# Designing a minibinder against glycine cleavage system H protein

Our target is the glycine cleavage system H protein from Hymenolepididae.

Target sequence: MVCVRVISRFASYTRALPLLRVTNISTVQARFASDVRYTDEHVWVRRDGRIATVGITKTAADLYGDIMYLRLPNPGESFEKGDIIGNVESTKAASDICSPVSGKVESINQSLFANLRILNKTPESDGWLVKMELTSPKELNELMTEEEYKKYLKREQ

Starting binder: SKAYHRREFRRLMAENPGDSFREIFLRGKAEVEARFGPDADEELDLYYQVAHELREEHPGIPPNPQ

Co-folded model of the target and the binder:
């Protein structure tokens, strides 16, 4: 009960959130996506320590339609924020995937090549693309929060 | 079976020599759905895997309509 009263300083995130406010056992209750950041190119990033997991949003997957081809980088490759890390070909479009952060590829989601439909069905969970070891963690503060992304989506409608 | 889907995809490529990869993909997907049902996830997953492999094996086929 005490940790309920000491929630992170941001329960509704409309701005960049300082992630590191941990006081009196504060917890982000029921906020599983509170650490997820987004780009205007519909890429999401979830940080866990030094590792960032990167994928496309459900919005992007829906815009693409059936994804028939995916190219991902090799583990060990390094990228700067904005660099092209991969490519998606679908029934409606072909698009480059740009890295939302600077880092070194630690691993790629090999299961996508055995079951590419995961990328259309659950792109924000099982359908992650790459895990990167961050070289500039502060870059995450430059990306949209979930609330900012939702507002961005409404402006694009 | 993966071998089945590879054979059928290659058949569609041969029957439709002017098609882009996207067009062949859509033809094959429709045939898989017609034969196994639109909810036959296991067969569709295999089909998508085969399509990805053949895309890499045939880089000379345009990915999109010309």
């Amino acid at each position: 009960m005490v940790c309920v009263r000491v929630i992170s300083r941001f329960a509704s995130y409309t701005r960049a959130l300082p992630l590191l406010r941990v006081t009196n056992i504060s917890t982000v209750q029921a906020r599983f996506a509170s650490d997820v950041r987004y780009t205007d190119e519909h890429v999401w990033v979830r940080r866990d320590g030094r590792i960032a997991t990167v994928g496309i949003t459900k919005t992007a997957a829906d815009l693409y339609g059936d994804i028939m081809y995916l190219r991902l980088p090799n583990p060990g490759e390094s990228f700067e924020k904005g660099d092209i890390i991969g490519n998606v070909e679908s029934t409606k479009a072909a698009s480059d995937i740009c890295s939302p952060v600077s880092g070194k590829v630690e691993s790629i989601n090999q299961s996508l090549f055995a079951n590419l439909r995961i990328l259309n069905k659950t792109p924000e969970s099982d359908g992650w693309l790459v895990k990167m070891e961050l070289t500039s963690p502060k870059e995450l503060n430059e990306l949209m929060t979930e609330e900012e992304y939702k507002k961005y989506l409404k402006r694009e409608q | 079976s993966k071998a089945y889907h590879r054979r059928e995809f290659r058949r569609l490529m041969a029957e439709n020599p002017g098609d882009s990869f996207r067009e062949i993909f859509l033809r094959g997907k429709a045939e898989v759905e017609a034969r196994f049902g639109p909810d036959a996830d296991e067969e569709l997953d295999l089909y998508y895997q085969v399509a990805h492999e053949l895309r890499e094996e045939h880089p000379g086929i345009p990915p999109n309509p010309q």

Every structure and outcome we discuss comes from a computational prediction, and none has been confirmed by experiment.

## 1. F21→M, R22→M and I61→M

We begin with three methionines in the binder: F21→M and R22→M in helix 2, and I61→M in a loop. Predicted affinity is essentially unchanged. Position 22 gives up a hydrogen bond to the backbone of target T91, but still lies against M68 and T91 and adds S90, perhaps an even trade. Binder M21 only grazes target M68, and M61 finds no lasting partner. The starting design remains the running best.

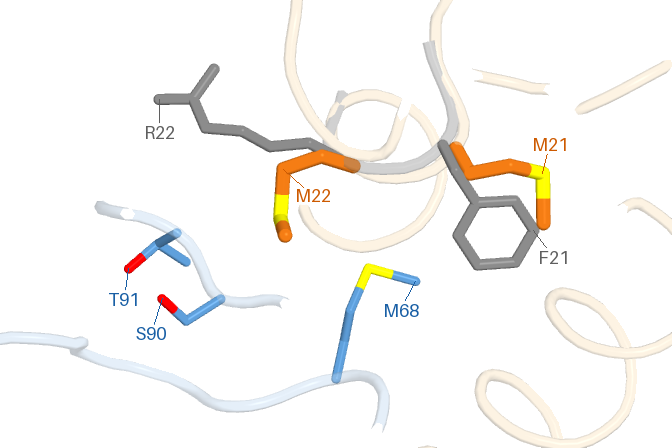
R22→M and F21→M, with old side chains in gray, new ones in orange, and target M68, S90 and T91 in blue. Dashes in these pictures mark polar contacts in a single prediction; the discussion ignores those that don't recur across predictions.

## 2. D41→P, Y48→I and R55→Y

Now to helix 3, with D41→P, Y48→I and R55→Y. This mutant ranks far lower. Originally, D41 and R55 form salt bridges with target R117 and E89, while Y48 hydrogen-bonds to target D66 and leans on R117. Removing that chemistry plausibly hurts, but the mutant cannot be placed reliably, and we cannot blame any one mutation.

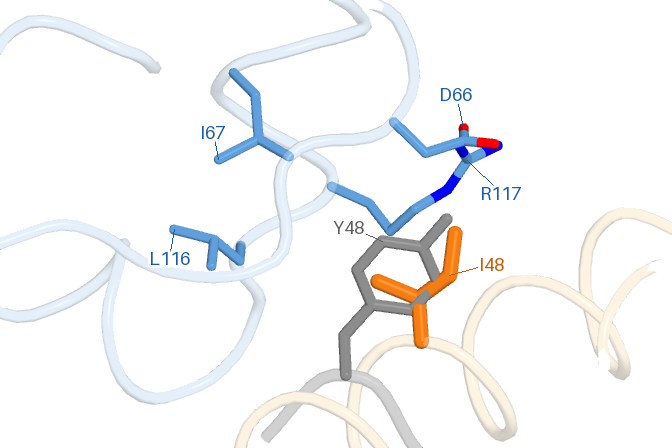
Y48→I beside target D66, I67, L116 and R117.

## 3. S1→D, L44→I and P63→V

Next come L44→I in helix 3 and two loop mutations, S1→D and P63→V. Computed binding goes up. Like their predecessors, I44 rests on target R117, V63 rests on target E89, and D1 has no stable contact. Elsewhere, binder R22 gains a hydrogen bond to the backbone of target S90, which may reflect a subtly better fit. We carry all three forward without knowing which matters.

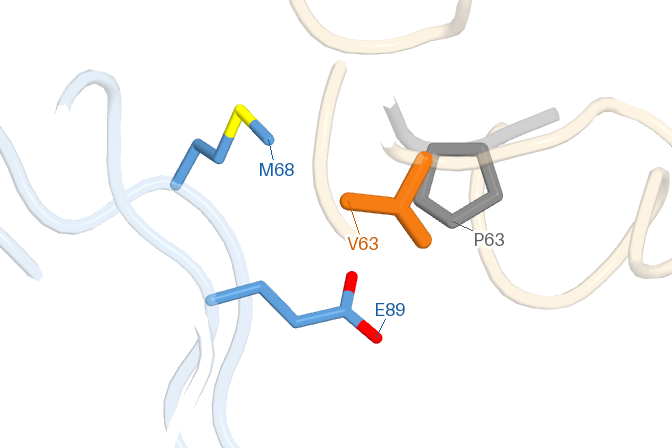
P63→V with target M68 and E89.

## 4. H5→Y

With H5→Y alone, in helix 1, predicted affinity falls. Neither histidine nor tyrosine holds a contact with the target here, so the interface offers no explanation. We keep H5.

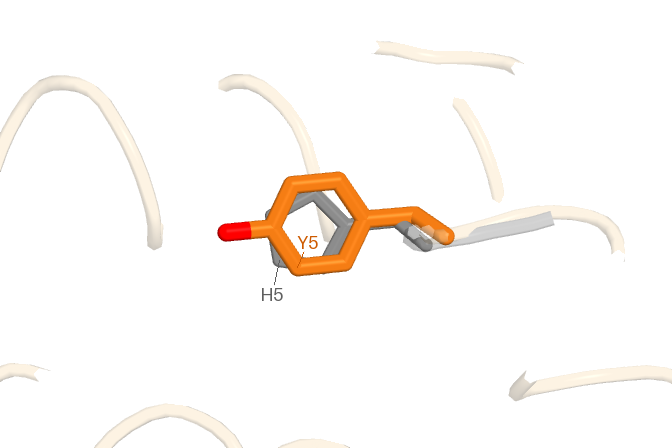
H5→Y, with no target residue near enough to draw.

## 5. R10→E and K29→L

This mutant pairs R10→E in helix 1 with K29→L in helix 2, and it ranks higher. That may surprise you, because K29 makes a salt bridge with target D66, which leucine merely brushes. Position 10 engages the target in neither form. Binder Q49, however, gains a hydrogen bond to the backbone of target A114, which may help compensate. Both mutations join the running best.

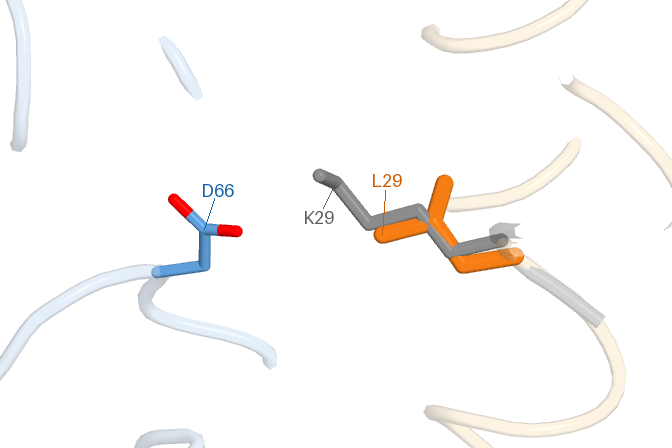
K29→L next to target D66.

## 6. F25→L and E56→V

What about F25→L in helix 2 with E56→V in helix 3? Computed binding goes down sharply. In the running best, the F25 ring sits against target M68 and T91, and E56 hydrogen-bonds to target Y69. Leucine lacks that flat face, and valine's side chain cannot make that bond. Either loss could matter, but we have no trustworthy arrangement of the mutant complex to check.

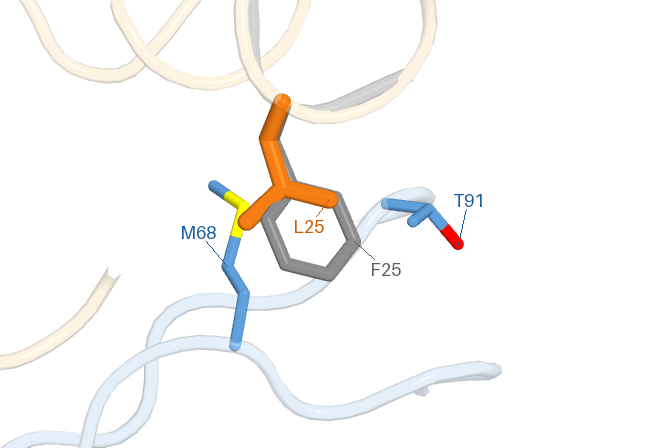
F25→L, with the mutant laid onto the earlier design's pose, near target M68 and T91.

## 7. F21→M

Here F21→M returns on its own, and the mutant ranks lower. In the running best, F21 now rests against target M68, whereas methionine hardly reaches it. A rigid ring seems to cover this hydrophobic side chain better than a flexible chain does, so F21 stays.

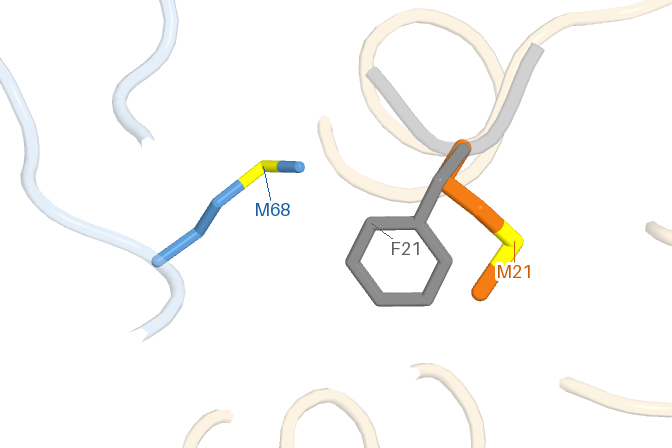
F21→M alongside target M68.

## 8. R22→Y

One residue along, we have R22→Y. Predicted affinity falls steeply. Arginine hydrogen-bonds to the backbone of target S90 and T91; tyrosine keeps only the packing against T91. A bulky ring apparently takes up space beside this target loop without satisfying its polar backbone.

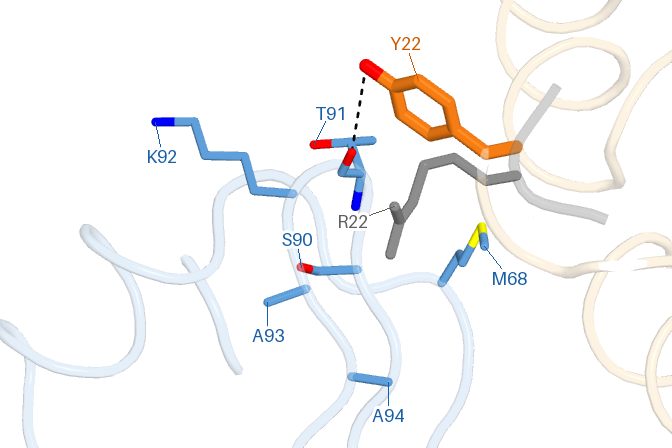
R22→Y with target M68 and the stretch from S90 to A94.

## 9. R22→S

At the same position comes R22→S. This mutant ranks far higher. Serine also gives up arginine's backbone hydrogen bonds, and it nestles against target M68 and T91. But notice binder N64, in the loop near the chain's end: it now hydrogen-bonds to the backbone of target S90 and T91 and touches A93. The likely reading is that a small residue at 22 leaves room for asparagine to take over. S22 goes into the running best.

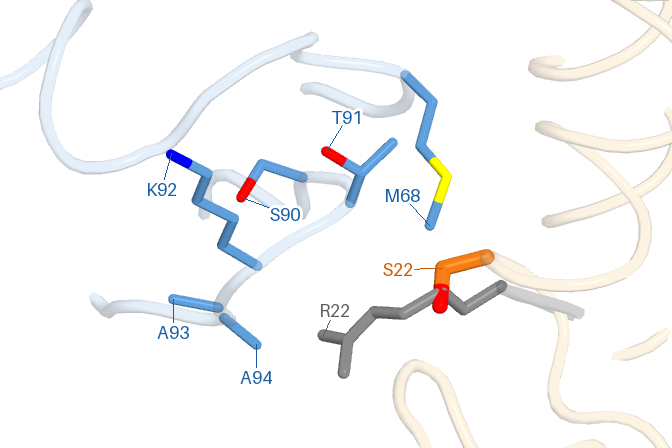
R22→S facing target M68 and S90 through A94.

## 10. Y48→N and H52→Y

Back in helix 3, Y48→N and H52→Y together send computed binding far down. Beforehand, Y48 lies against target R117, while H52 contacts target Y69 and F113 and hydrogen-bonds to the L70 backbone. Neither replacement keeps a steady contact, and the binder shifts on the target. Asparagine may be too short, or tyrosine too large for the histidine's site; this pair cannot tell us which.

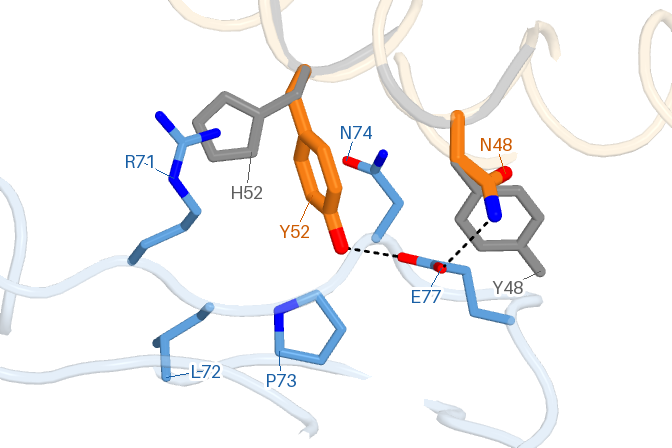
H52→Y and Y48→N, with the old binder laid onto the new pose, near target R71, L72, P73, N74 and E77.

## 11. V63→I

V63→I adds a single carbon to the binder's loop, and predicted affinity falls. Isoleucine keeps valine's contact with target E89 and also reaches M68, but neighbouring binder N64 loses its contact with target A93. The extra bulk probably nudges the loop out of its preferred position. We stay with valine.

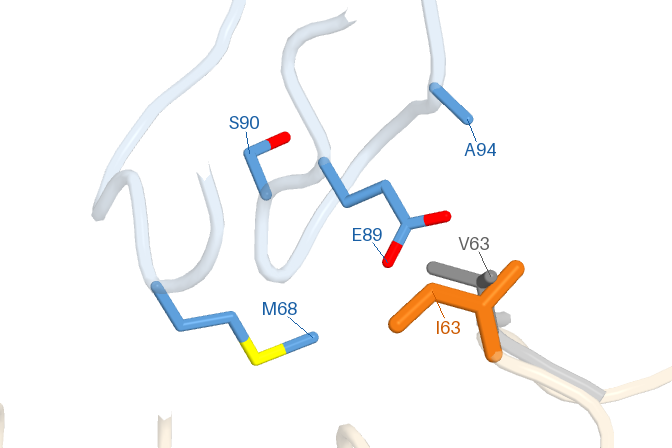
V63→I among target M68, E89, S90 and A94.

## 12. L29→H and E56→I

Combining L29→H in helix 2 with E56→I in helix 3 gives a mutant that ranks lower. Position 29 only skims target D66 either way. I56 still touches target Y69, but glutamate's hydrogen bond to it is gone. That bond is the more obvious suspect, although neither mutation is tested alone.

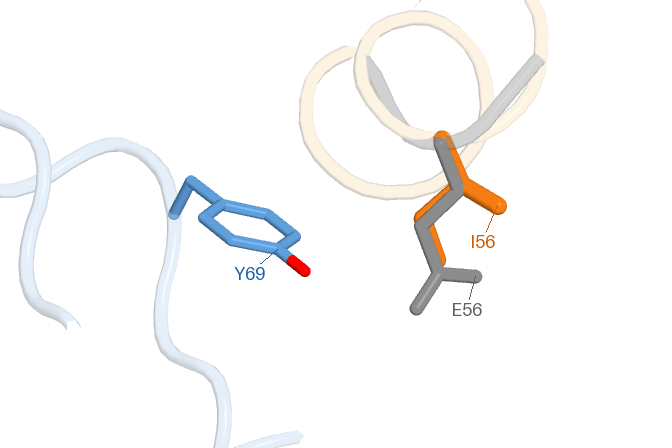
E56→I beside target Y69.

## 13. S22→R, V63→P and N64→A

Now S22→R and V63→P restore two starting residues, accompanied by N64→A. Computed binding goes down by a wide margin. R22 hydrogen-bonds to the backbone of target T91 again, and P63 still meets target E89, but alanine retains none of asparagine's contacts with target S90, T91 and A93. This fits the idea that S22 and N64 work together, without isolating either.

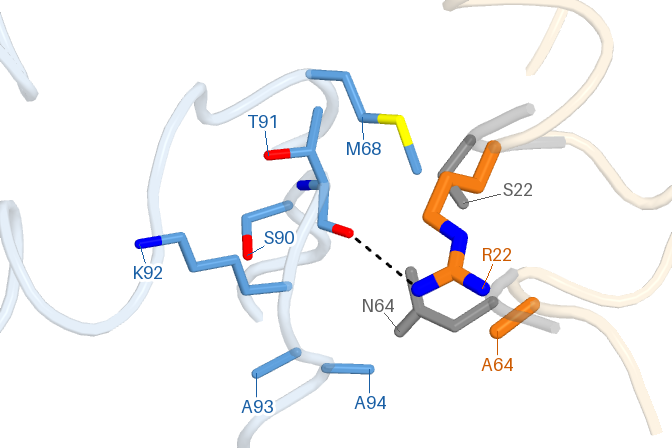
S22→R and N64→A around target M68 and S90 through A94.

## 14. Y48→H

Take Y48→H, which exchanges one aromatic ring for another in helix 3. The mutant ranks far lower. Both residues lie against target R117, so the contacts alone do not explain the drop. Tyrosine's larger ring may simply give the arginine a better surface to rest on.

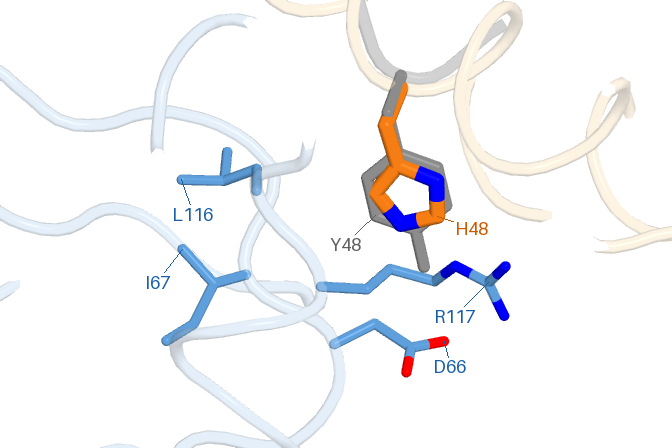
Y48→H with target D66, I67, L116 and R117.

## 15. F21→L, S22→N and N64→K

With F21→L and S22→N in helix 2, plus N64→K in the loop, predicted affinity falls a long way. Leucine makes only glancing contact with target M68, where phenylalanine packs. N22 picks up the hydrogen bonds to the backbone of target S90 and T91, while K64 loses them and keeps only target A93. Those bonds may be worth more coming from position 64, though the lost ring could also contribute.

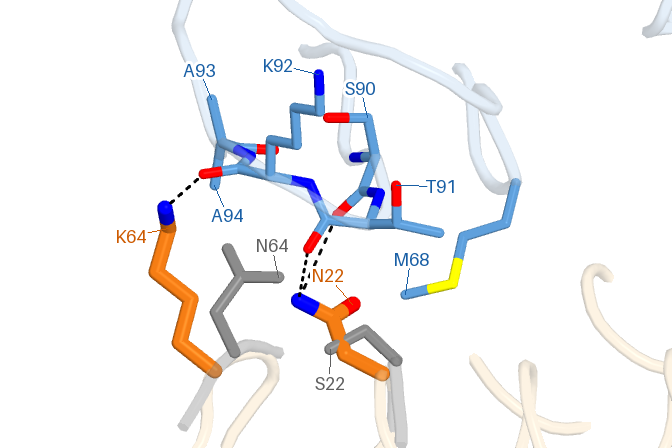
N64→K and S22→N near target M68 and S90 through A94.

## 16. F25→Y and L26→V

Two neighbours in helix 2 change together, F25→Y and L26→V. Computed binding drops heavily. In the running best, F25 covers target M68 and T91, and L26 also meets T91. The mutant has no dependable placement, so we can only suggest that the added hydroxyl or the shorter, branched valine disturbs this packing.

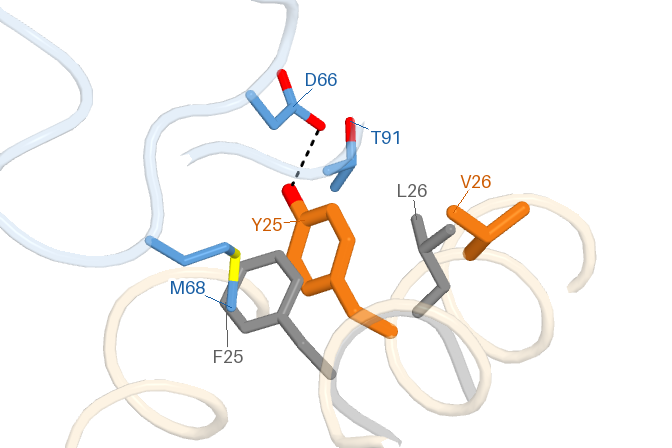
F25→Y and L26→V with target D66, M68 and T91.

## What the predictions favor

Our best design overall is mutant 9, carrying S1→D, R10→E, R22→S, K29→L, L44→I and P63→V. It ranks far higher than the start, and its interface is predicted with confidence.

Final binder: DKAYHRREFERLMAENPGDSFSEIFLRGLAEVEARFGPDADEEIDLYYQVAHELREEHPGIPVNPQ

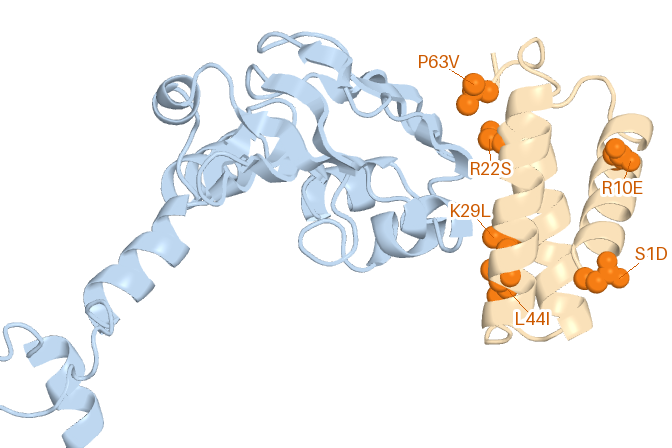
The whole final complex, with the target in pale blue, the binder in pale orange, and side chains that differ from the start as orange spheres.

So what does this target want? Around its M68 and T91, the predictions favor a hydrophobic face built from binder F21, F25 and L26, with a small serine at 22. That appears to let binder N64 bond to the backbone of target S90 and T91, while V63 rests on target E89.

Along helix 3, the favored design surrounds target R117 with acidic D41 and D45 and the packing of I44 and Y48. Binder Q49 bonds to the backbone of target A114, and H52 fits against target Y69, L70 and F113. Binder R55 pairs with target E89, and E56 bonds to target Y69. Several of these roles rest on modelled contacts or combined mutations only, and a salt bridge to target D66 appears dispensable.

The single mutations tell us most clearly what to avoid in the binder: predicted affinity falls greatly with tyrosine at 22 or histidine at 48, and it also falls with methionine at 21, isoleucine at 63 or, for reasons the contacts leave open, tyrosine at 5.